# Fitting a nanobody to a helical patch on an Hsp90 activator homologue

How do you cover a protein surface where greasy side chains sit right beside charged ones? Burying the hydrophobic groups is favorable, but any polar neighbor stripped of water along the way needs a new partner. That is the problem posed by this target, an Activator of Hsp90 ATPase homologue 1/2-like C-terminal domain-containing protein from Planctomycetota. Its largely helical site mixes aromatic rings with glutamines and charges of both signs.

Target sequence: MKEVRGPVGFSTEIWIGAPLPRVWQLATKGAWLDQFFTTATSGNLDAPGRVRLSWGDIQEEVEVLSSAWEKKTVFRWVAYQLKYATRVTFALKAKPGMTLFSISESGWKRDAAGVESSLHHAIGWTHFLAQLKAFAQFGVQLRG

The binder is a 112-residue nanobody (VHH), starting from: EVQLVESGGGLVQAGGSLRLSCVASGIPFSKLNPAWYRQPPGNERDWVATIPKKKLYYADSVKGRFTVSRDNAKNTLYLQMNSLEPEDTATYYCWDGLRDIWGQGTLVTVSS

Backbone model:
């Protein structure tokens, strides 16, 4: 097996039993994110700009770099317990009555701190996917 | 069955005001996550404002000019639109985010 070179990253995804336009709105509008994910969100992830995501007293600043309507949004933020940014991509694909929601993130240095941070983010985004699926399909909030 | 019906649209001069209403039937309004969306001519339908509980949310383009409110006793969502601009011309829709249900829309035309 060849050694992997370059920045550390991950990709994760989930099938959501809801139409793509609905999933896009729920995942990108701060008003909807606050219903299942954040406690406060200062803007939307569907246009370039800065957005603050809050969970009670915890805040994360996000810079949306690009967004393609109902296809993908790309943003960056400072990685957990590090002093540099990683890049996150939300990507959506449809099939009848269903949406594949994919999240990828990359940009960690290949060292112990980078690997640990990447695992923390992978767990967090997997929780987000579960929360999004529950809310989109059933109107259920798993946050708590 | 849940239905949403918008009203209050019309023709107004730039700088003017309108108040839109969205009346829900078939379910108590407290069980909805209602929002206002709008679709300008030739463009996509996009989010304007919502008040899912007590917190107010507005698109940047309408902040300071539009006010969303709700009256659960009347099963009604309101959008007070002040300082209207020609760019606010659109069909305005009420949407329940929990059930993905739309009203029929009400047309707002802002003339210069």
């Amino acid at each position: 097996m060849k050694e992997v070179r370059g920045p550390v990253g991950f990709s994760t995804e989930i099938w959501i039993g809801a139409p793509l336009p609905r999933v896009w709105q729920l995942a990108t509008k701060g008003a909807w994110l606050d219903q299942f994910f954040t406690t406060a969100t200062s803007g939307n992830l569907d246009a370039p700009g800065r957005v603050r995501l809050s969970w009670g007293d915890i805040q994360e600043e996000v810079e949306v770099l690009s967004s393609a309507w109902e296809k993908k949004t790309v943003f960056r933020w400072v990685a957990y317990q590090l002093k540099y940014a990683t890049r996150v991509t939300f990507a959506l694909k449809a099939k009848p009555g269903m949406t594949l929601f994919s999240i990828s993130e990359s940009g960690w240095k290949r060292d112990a701190a980078g690997v640990e941070s990447s695992l923390h983010h992978a767990i967090g985004w997997t929780h987000f996917l579960a929360q999004l699926k529950a809310f989109a399909q059933f109107g259920v909030q798993l946050r708590g | 069955e849940v239905q949403l019906v918008e009203s209050g649209g019309g023709l107004v001069q730039a700088g003017g005001s309108l108040r839109l209403s969205c009346v829900a039937s078939g379910i108590p309004f407290s069980k909805l996550n209602p929002a206002w969306y709008r679709q300008p001519p030739g463009n996509e339908r996009d989010w304007v404002a919502t008040i899912p509980k007590k917190k107010l949310y507005y698109a940047d383009s309408v902040k300071g000019r539009f006010t969303v409110s709700r009256d659960n006793a009347k099963n009604t969502l309101y959008l007070q639109m002040n300082s209207l601009e020609p760019e606010d011309t659109a069909t305005y829709y009420c949407w329940d985010g929990l059930r993905d249900i739309w009203g029929q829309g009400t047309l707002v035309t802002v003339s210069s």

All structures and outcomes here are computed rather than measured, with each mutation's effect inferred from how a model judges the predicted interface. Numbering is sequential along each chain and follows no antibody scheme.

In the starting model, the nanobody's CDR1 lies against target Trp32, CDR2 meets target Ala31, Asp34 and Gln35, and CDR3 reaches target Arg22, Trp32 and Phe135. Framework residues extend the interface to target Gln25, Lys29 and Trp69.

## CDR2 beside target Asp34 and Gln35

Step 1 is P52E, replacing a CDR2 proline that rests against target Gln35. Incorporating it is predicted to reduce affinity sharply. The model no longer settles on a reliable binding mode, so there are no new contacts to interpret. One possible reason is that the mutation brings a negative charge to a stretch of target helix that already carries Asp34.

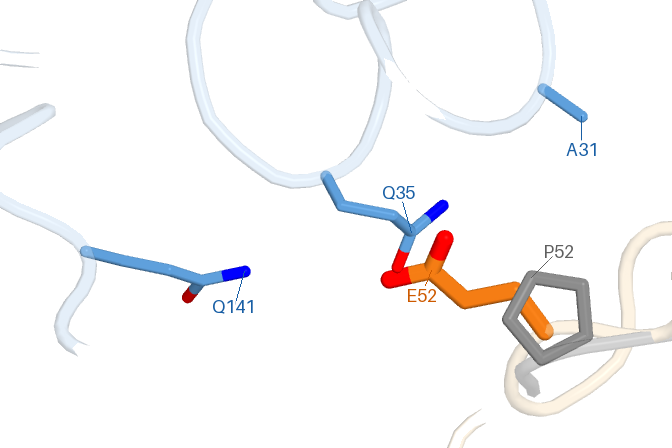
P52E overlaid on the earlier design's pose, with the old side chain in gray, the new one in orange and target Ala31, Gln35 and Gln141 in blue. These views use one predicted model apiece and draw its polar contacts as dashes; the description keeps to bonds found in a majority of the models.

Step 2, again from the starting design, is Y57G. This CDR2 tyrosine lies across target Ala31 and Asp34 and hydrogen-bonds to the aspartate. Against the target, the Y57G form is predicted to perform far worse than the starting design, and it cannot be placed with confidence. Glycine has neither ring nor hydroxyl and makes the backbone more flexible, so it probably removes an anchor.

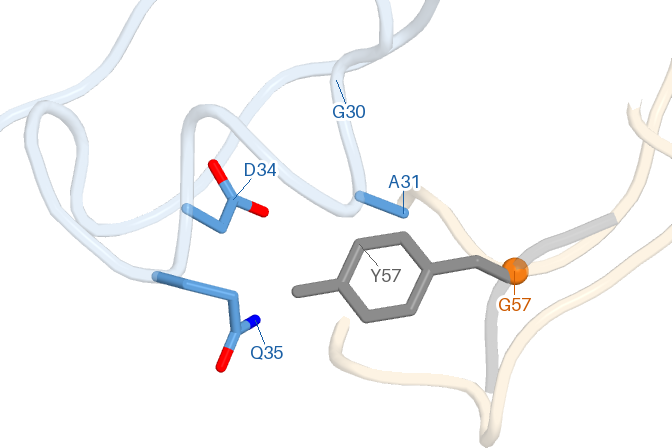
Y57G overlaid on the earlier design's pose, near target Gly30, Ala31, Asp34 and Gln35.

## Around target Trp32, Arg22 and Phe135

Step 3 is G97I in CDR3, where the glycine makes only a backbone hydrogen bond to target Arg22. Under G97I, the predicted affinity moves steeply upward, making this the best design so far. The isoleucine nestles against target Arg22, Leu26 and Trp32, while binder Trp95 exchanges its contact with target Trp32 for one with Gln25. The likely explanation is that a branched hydrocarbon covers nonpolar surface that glycine leaves bare. Even arginine can offer such surface along its aliphatic stem.

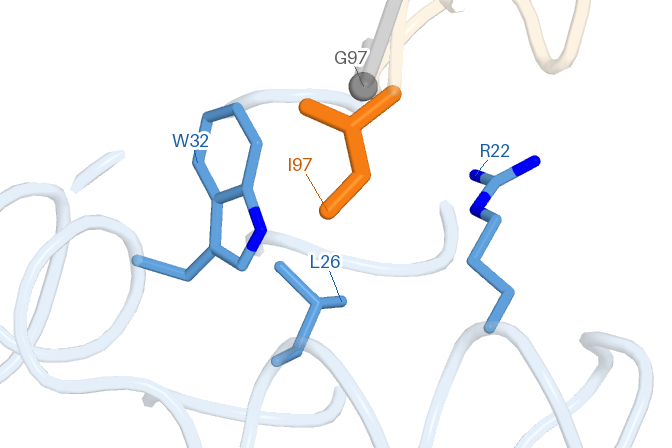
G97I with target Arg22, Leu26 and Trp32.

Step 4 adds A35F to that design, at a CDR1 alanine that touches target Trp32. In the prediction, A35F appears highly detrimental to binding, and the alanine stays. No dependable complex emerges. Two aromatic rings can pair well, but where a methyl group already reaches the target, a phenyl ring probably has no room.

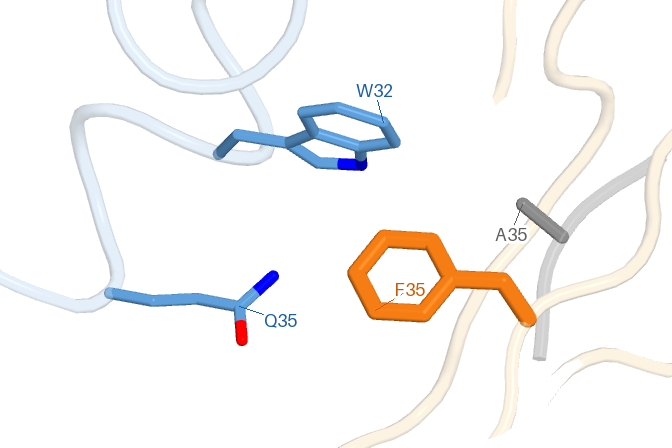
A35F with target Trp32 and Gln35.

Step 5 is L98R, at a CDR3 leucine that leans on target Phe135. Incorporating it is expected to reduce affinity greatly, so it is dropped. The arginine hydrogen-bonds to the backbone of target Gly139, but the Phe135 contact disappears, and binder Trp95 loses touch with target Arg22. A new hydrogen bond apparently cannot pay for putting a positive charge at a hydrophobic spot near the target's own arginine.

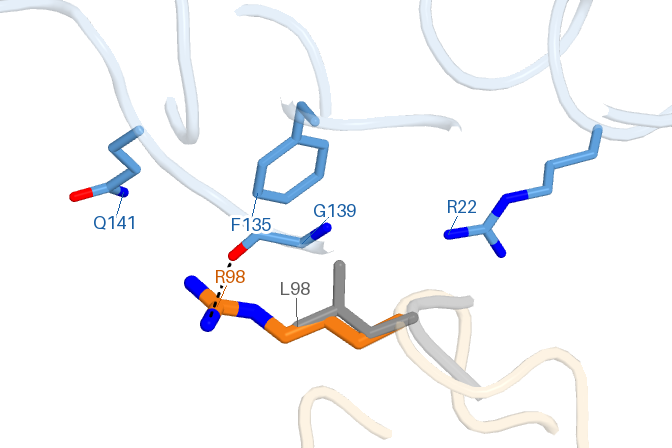
L98R with target Arg22, Phe135, Gly139 and Gln141.

Step 6 is D100Y. In the best design so far, this CDR3 aspartate lies against target Arg22 and forms a salt bridge with it. The D100Y form performs far worse in the model and is set aside. The tyrosine touches target Pro19 and Arg22, and binder Leu98 picks up target Gly139, but the salt bridge is gone. The charge pair seems to be worth more than the added packing.

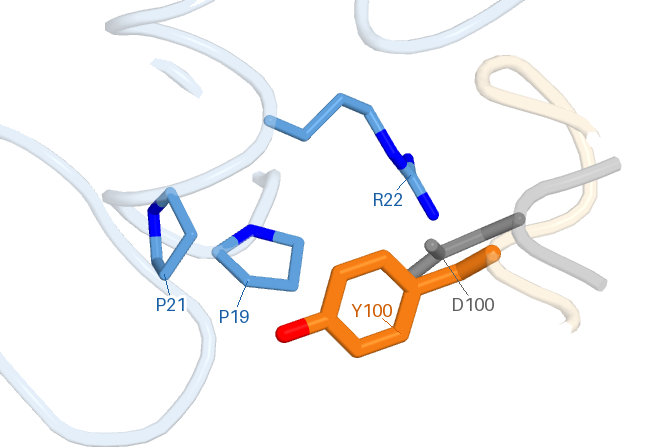
D100Y with target Pro19, Pro21 and Arg22.

## CDR1 and its neighboring loops

Step 7 is N33Y, at a CDR1 asparagine whose only target partner is Trp32. With this mutation, the computed affinity moves upward, and N33Y joins G97I in the best design so far. The tyrosine keeps that contact and also reaches target Gln35 and Phe135, while binder Leu98 gains target Gly139. The ring plausibly helps by spanning the space between two target aromatics, which the shorter asparagine does not do.

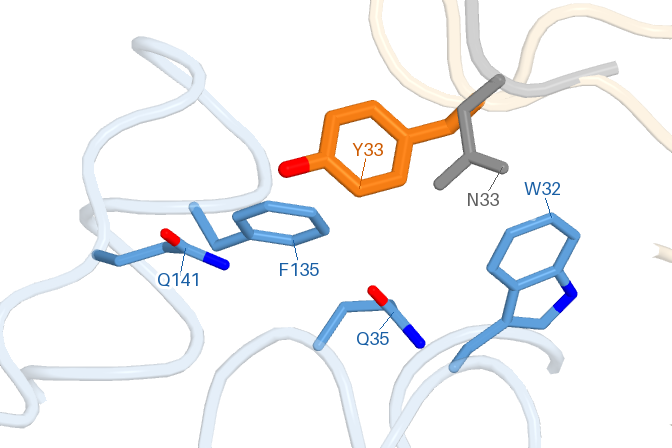
N33Y with target Trp32, Gln35, Phe135 and Gln141.

Step 8 combines F29L/P34I/P52N/L98I. Beforehand, binder Phe29 has no consistent target contact, Pro34 grazes target Trp32, Pro52 rests on target Gln35, and Leu98 touches target Phe135 and Gly139 while its backbone hydrogen-bonds to target Arg22. The combination appears beneficial to predicted binding, and all four mutations are carried forward.

The clearest new feature is a hydrogen bond from binder Asn52 to target Gln35. Binder Leu29, Ile34 and Ile98 behave much like their predecessors, and binder Thr50 shifts its contact from target Trp32 to Ala31. The hydrogen bond or a change in loop shape might explain the gain, but no single mutation can take the credit.

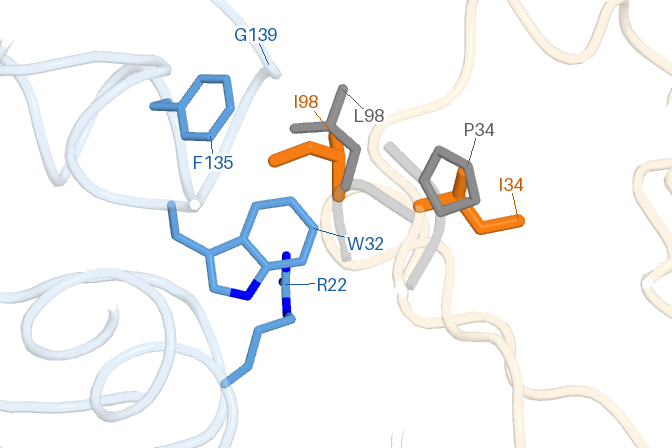
L98I and P34I with target Arg22, Trp32, Phe135 and Gly139.

Step 9 is Y33E, replacing the ring that spans target Trp32, Gln35 and Phe135. Incorporating Y33E is predicted to cut affinity severely, and the model finds no convincing way to dock the variant. Glutamate probably costs twice, by removing the ring's packing and by placing a strongly hydrated carboxylate between aromatic side chains.

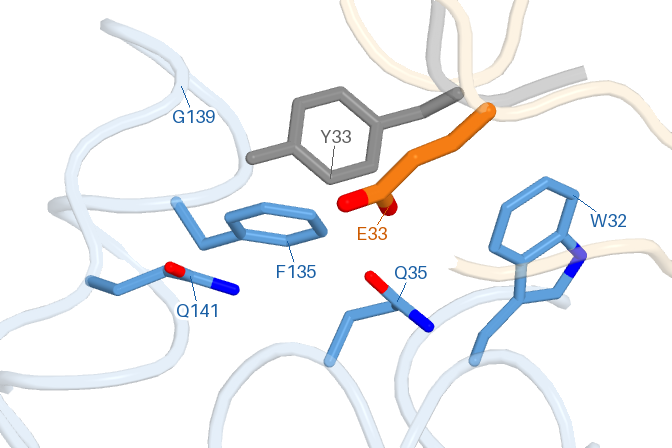
Y33E overlaid on the earlier design's pose, near target Trp32, Gln35 and Phe135.

Step 10, Y33A, trims that same bridging tyrosine to a methyl group. Against the target, this form is predicted to perform worse than the best design so far. Alanine only brushes target Trp32 and Gln35 and no longer reaches Phe135. The loss is milder than with glutamate, which suggests that missing packing hurts and a misplaced charge hurts more. Binder Tyr33 is retained.

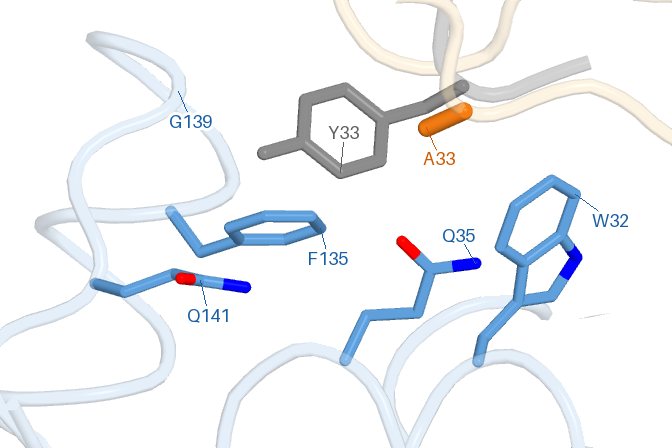
Y33A with target Trp32, Gln35, Phe135, Gly139 and Gln141.

Step 11 is I34V, at a CDR1 isoleucine that makes only glancing contact with target Trp32. Under I34V, the modelled affinity hardly moves, and the design keeps isoleucine. Valine touches the tryptophan just as lightly, so the extra carbon probably contributes little to the interface.

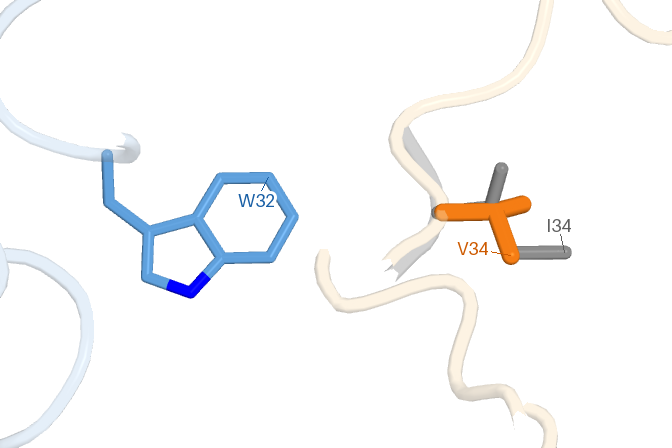
I34V with target Trp32.

## CDR3 and the surrounding aromatic contacts

Step 12 is I34P/N52D/W95D/I97Y. Binder Ile34 skims target Trp32, Asn52 hydrogen-bonds to target Gln35, and Trp95 covers target Arg22 and Gln25. Binder Ile97 sits among target Arg22, Leu26 and Trp32, with a backbone hydrogen bond to the arginine. The set appears strongly detrimental to predicted binding and is discarded. With no trustworthy structure, the cause stays open. Losing the tryptophan, adding two acids and enlarging position 97 are all suspects, whereas proline at 34 is at least compatible with the earlier designs.

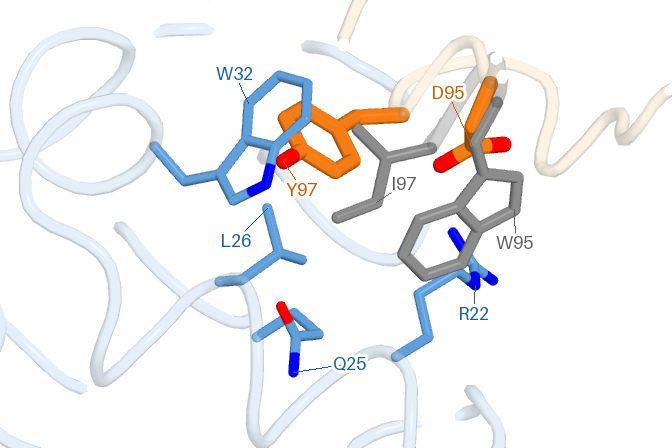
I97Y and W95D overlaid on the earlier design's pose, near target Arg22, Gln25, Leu26 and Trp32.

Step 13 is D100F, at the aspartate that pairs with target Arg22. Incorporating it is expected to lower affinity drastically, so the aspartate remains. The variant's placement on the target is uncertain. Phenylalanine and tyrosine both fare badly here, which points to the lost salt bridge, although the bulk of their rings could also be responsible.

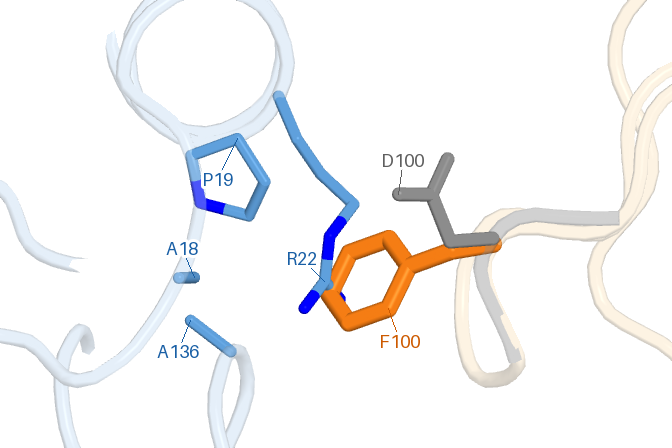
D100F overlaid on the earlier design's pose, near target Ala18, Pro19, Arg22 and Ala136.

Step 14 is I98R. The isoleucine contacts target Phe135 and Gly139 and makes a backbone hydrogen bond to target Arg22. The I98R form is computed to perform far worse than the best design so far. Arginine keeps all of those contacts, so they do not explain the drop, though neighboring binder Ile97 stops packing against target Arg22. Since L98R also does poorly, the common cause may be the cost of partly burying a positive charge near that target arginine.

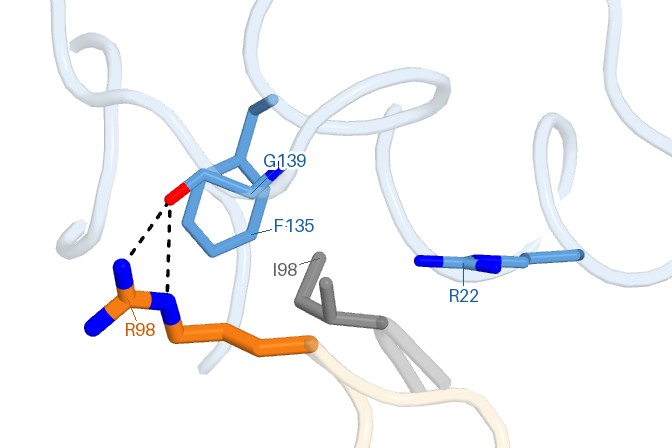
I98R with target Arg22, Phe135 and Gly139.

Step 15 is Y33F, which removes the hydroxyl from the ring lying against target Trp32, Gln35 and Phe135. Under this mutation, the predicted affinity stays about where it is, and the tyrosine is kept. Phenylalanine holds the same partners and adds target Gln141. Read alongside the asparagine, alanine and glutamate versions, this suggests that the ring does the work and the hydroxyl is optional.

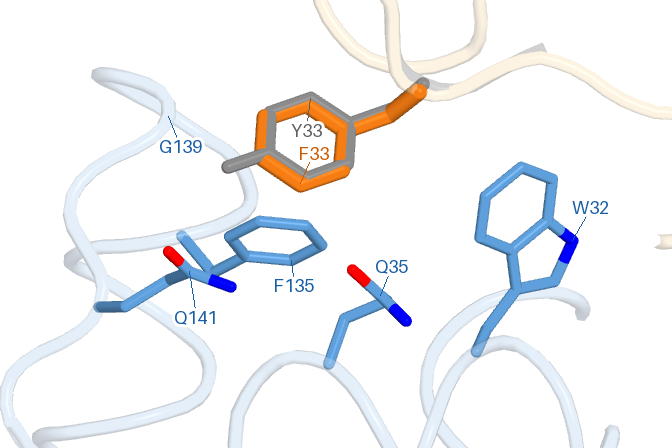
Y33F with target Trp32, Gln35, Phe135, Gly139 and Gln141.

Step 16 is N52W/Y57F/W95Y/I97V. In CDR2, Asn52 hydrogen-bonds to target Gln35, and Tyr57 lies over target Gly30, Ala31 and Asp34, hydrogen-bonding to the last. In CDR3, Trp95 meets target Arg22 and Gln25, and Ile97 meets target Arg22, Leu26 and Trp32. Together the mutations appear very damaging to modelled binding, and none is adopted. The model gives no credible arrangement to inspect. Three of the swaps look conservative, but the set removes two hydrogen-bonding groups, shrinks two packing residues and adds a bulky tryptophan. Any of these could be responsible.

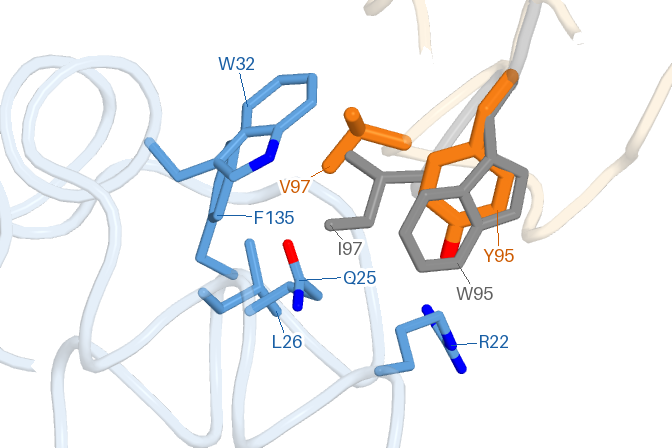
I97V and W95Y overlaid on the earlier design's pose, near target Arg22, Gln25, Leu26, Trp32 and Phe135.

Step 17 is Y33P/I97F/I98R/D100T. Between them, binder Tyr33, Ile97 and Ile98 cover target Leu26, Trp32 and Phe135, while binder Asp100 forms the salt bridge to target Arg22. Incorporating the set is predicted to reduce affinity heavily, leaving the best design so far unchanged. The resulting complex is too uncertain to yield contacts. I98R is very harmful on its own in step 14 and may be enough to explain this, while the effects of the other three cannot be separated.

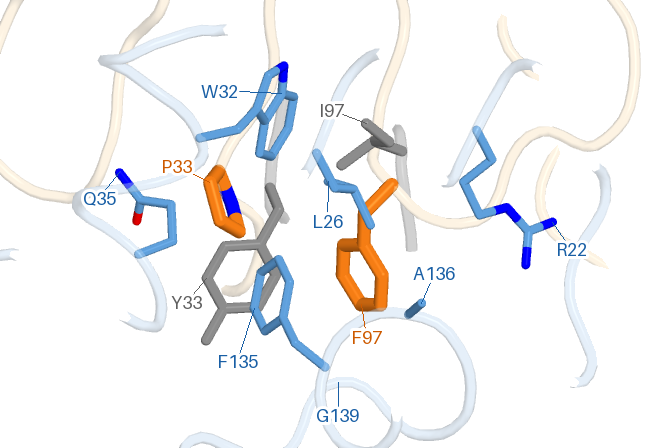
I97F and Y33P with target Arg22, Leu26, Trp32, Gln35 and Phe135.

## The interface as a whole

The best design overall comes from step 8 and carries F29L/N33Y/P34I/P52N/G97I/L98I. It is predicted to bind far better than the starting nanobody, and its interface is modelled with confidence, although real binding remains untested.

Its sequence: EVQLVESGGGLVQAGGSLRLSCVASGIPLSKLYIAWYRQPPGNERDWVATINKKKLYYADSVKGRFTVSRDNAKNTLYLQMNSLEPEDTATYYCWDIIRDIWGQGTLVTVSS

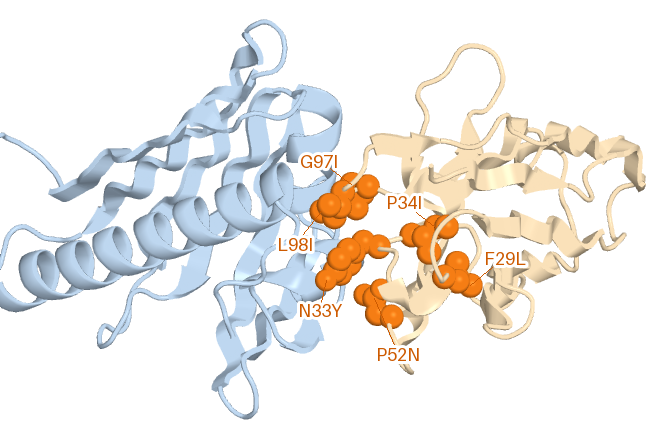
The whole final complex, with the target in pale blue, the binder in pale orange and the side chains that differ from the start as orange spheres.

The predictions favor a well-fitted hydrophobic cover over target Leu26, Trp32 and Phe135. On the binder, that means isoleucine at 97, tyrosine or phenylalanine at 33, leucine or isoleucine at 98, and a small residue such as alanine at 35. Position 34 accepts isoleucine and valine about equally.

Around that center, they favor matched polar partners: binder Asp100 for target Arg22, binder Tyr57 for target Asp34 and, less certainly, binder Asn52 for target Gln35. Binder Trp95 and the framework residues Tyr37, Glu44, Asp46 and Trp47 also line the modelled interface, though no step isolates their contributions.

The changes they disfavor in the binder are glutamate at 33 or 52, arginine at 98, a bulky ring at 35 or 100, and stripping the ring from 33 or 57.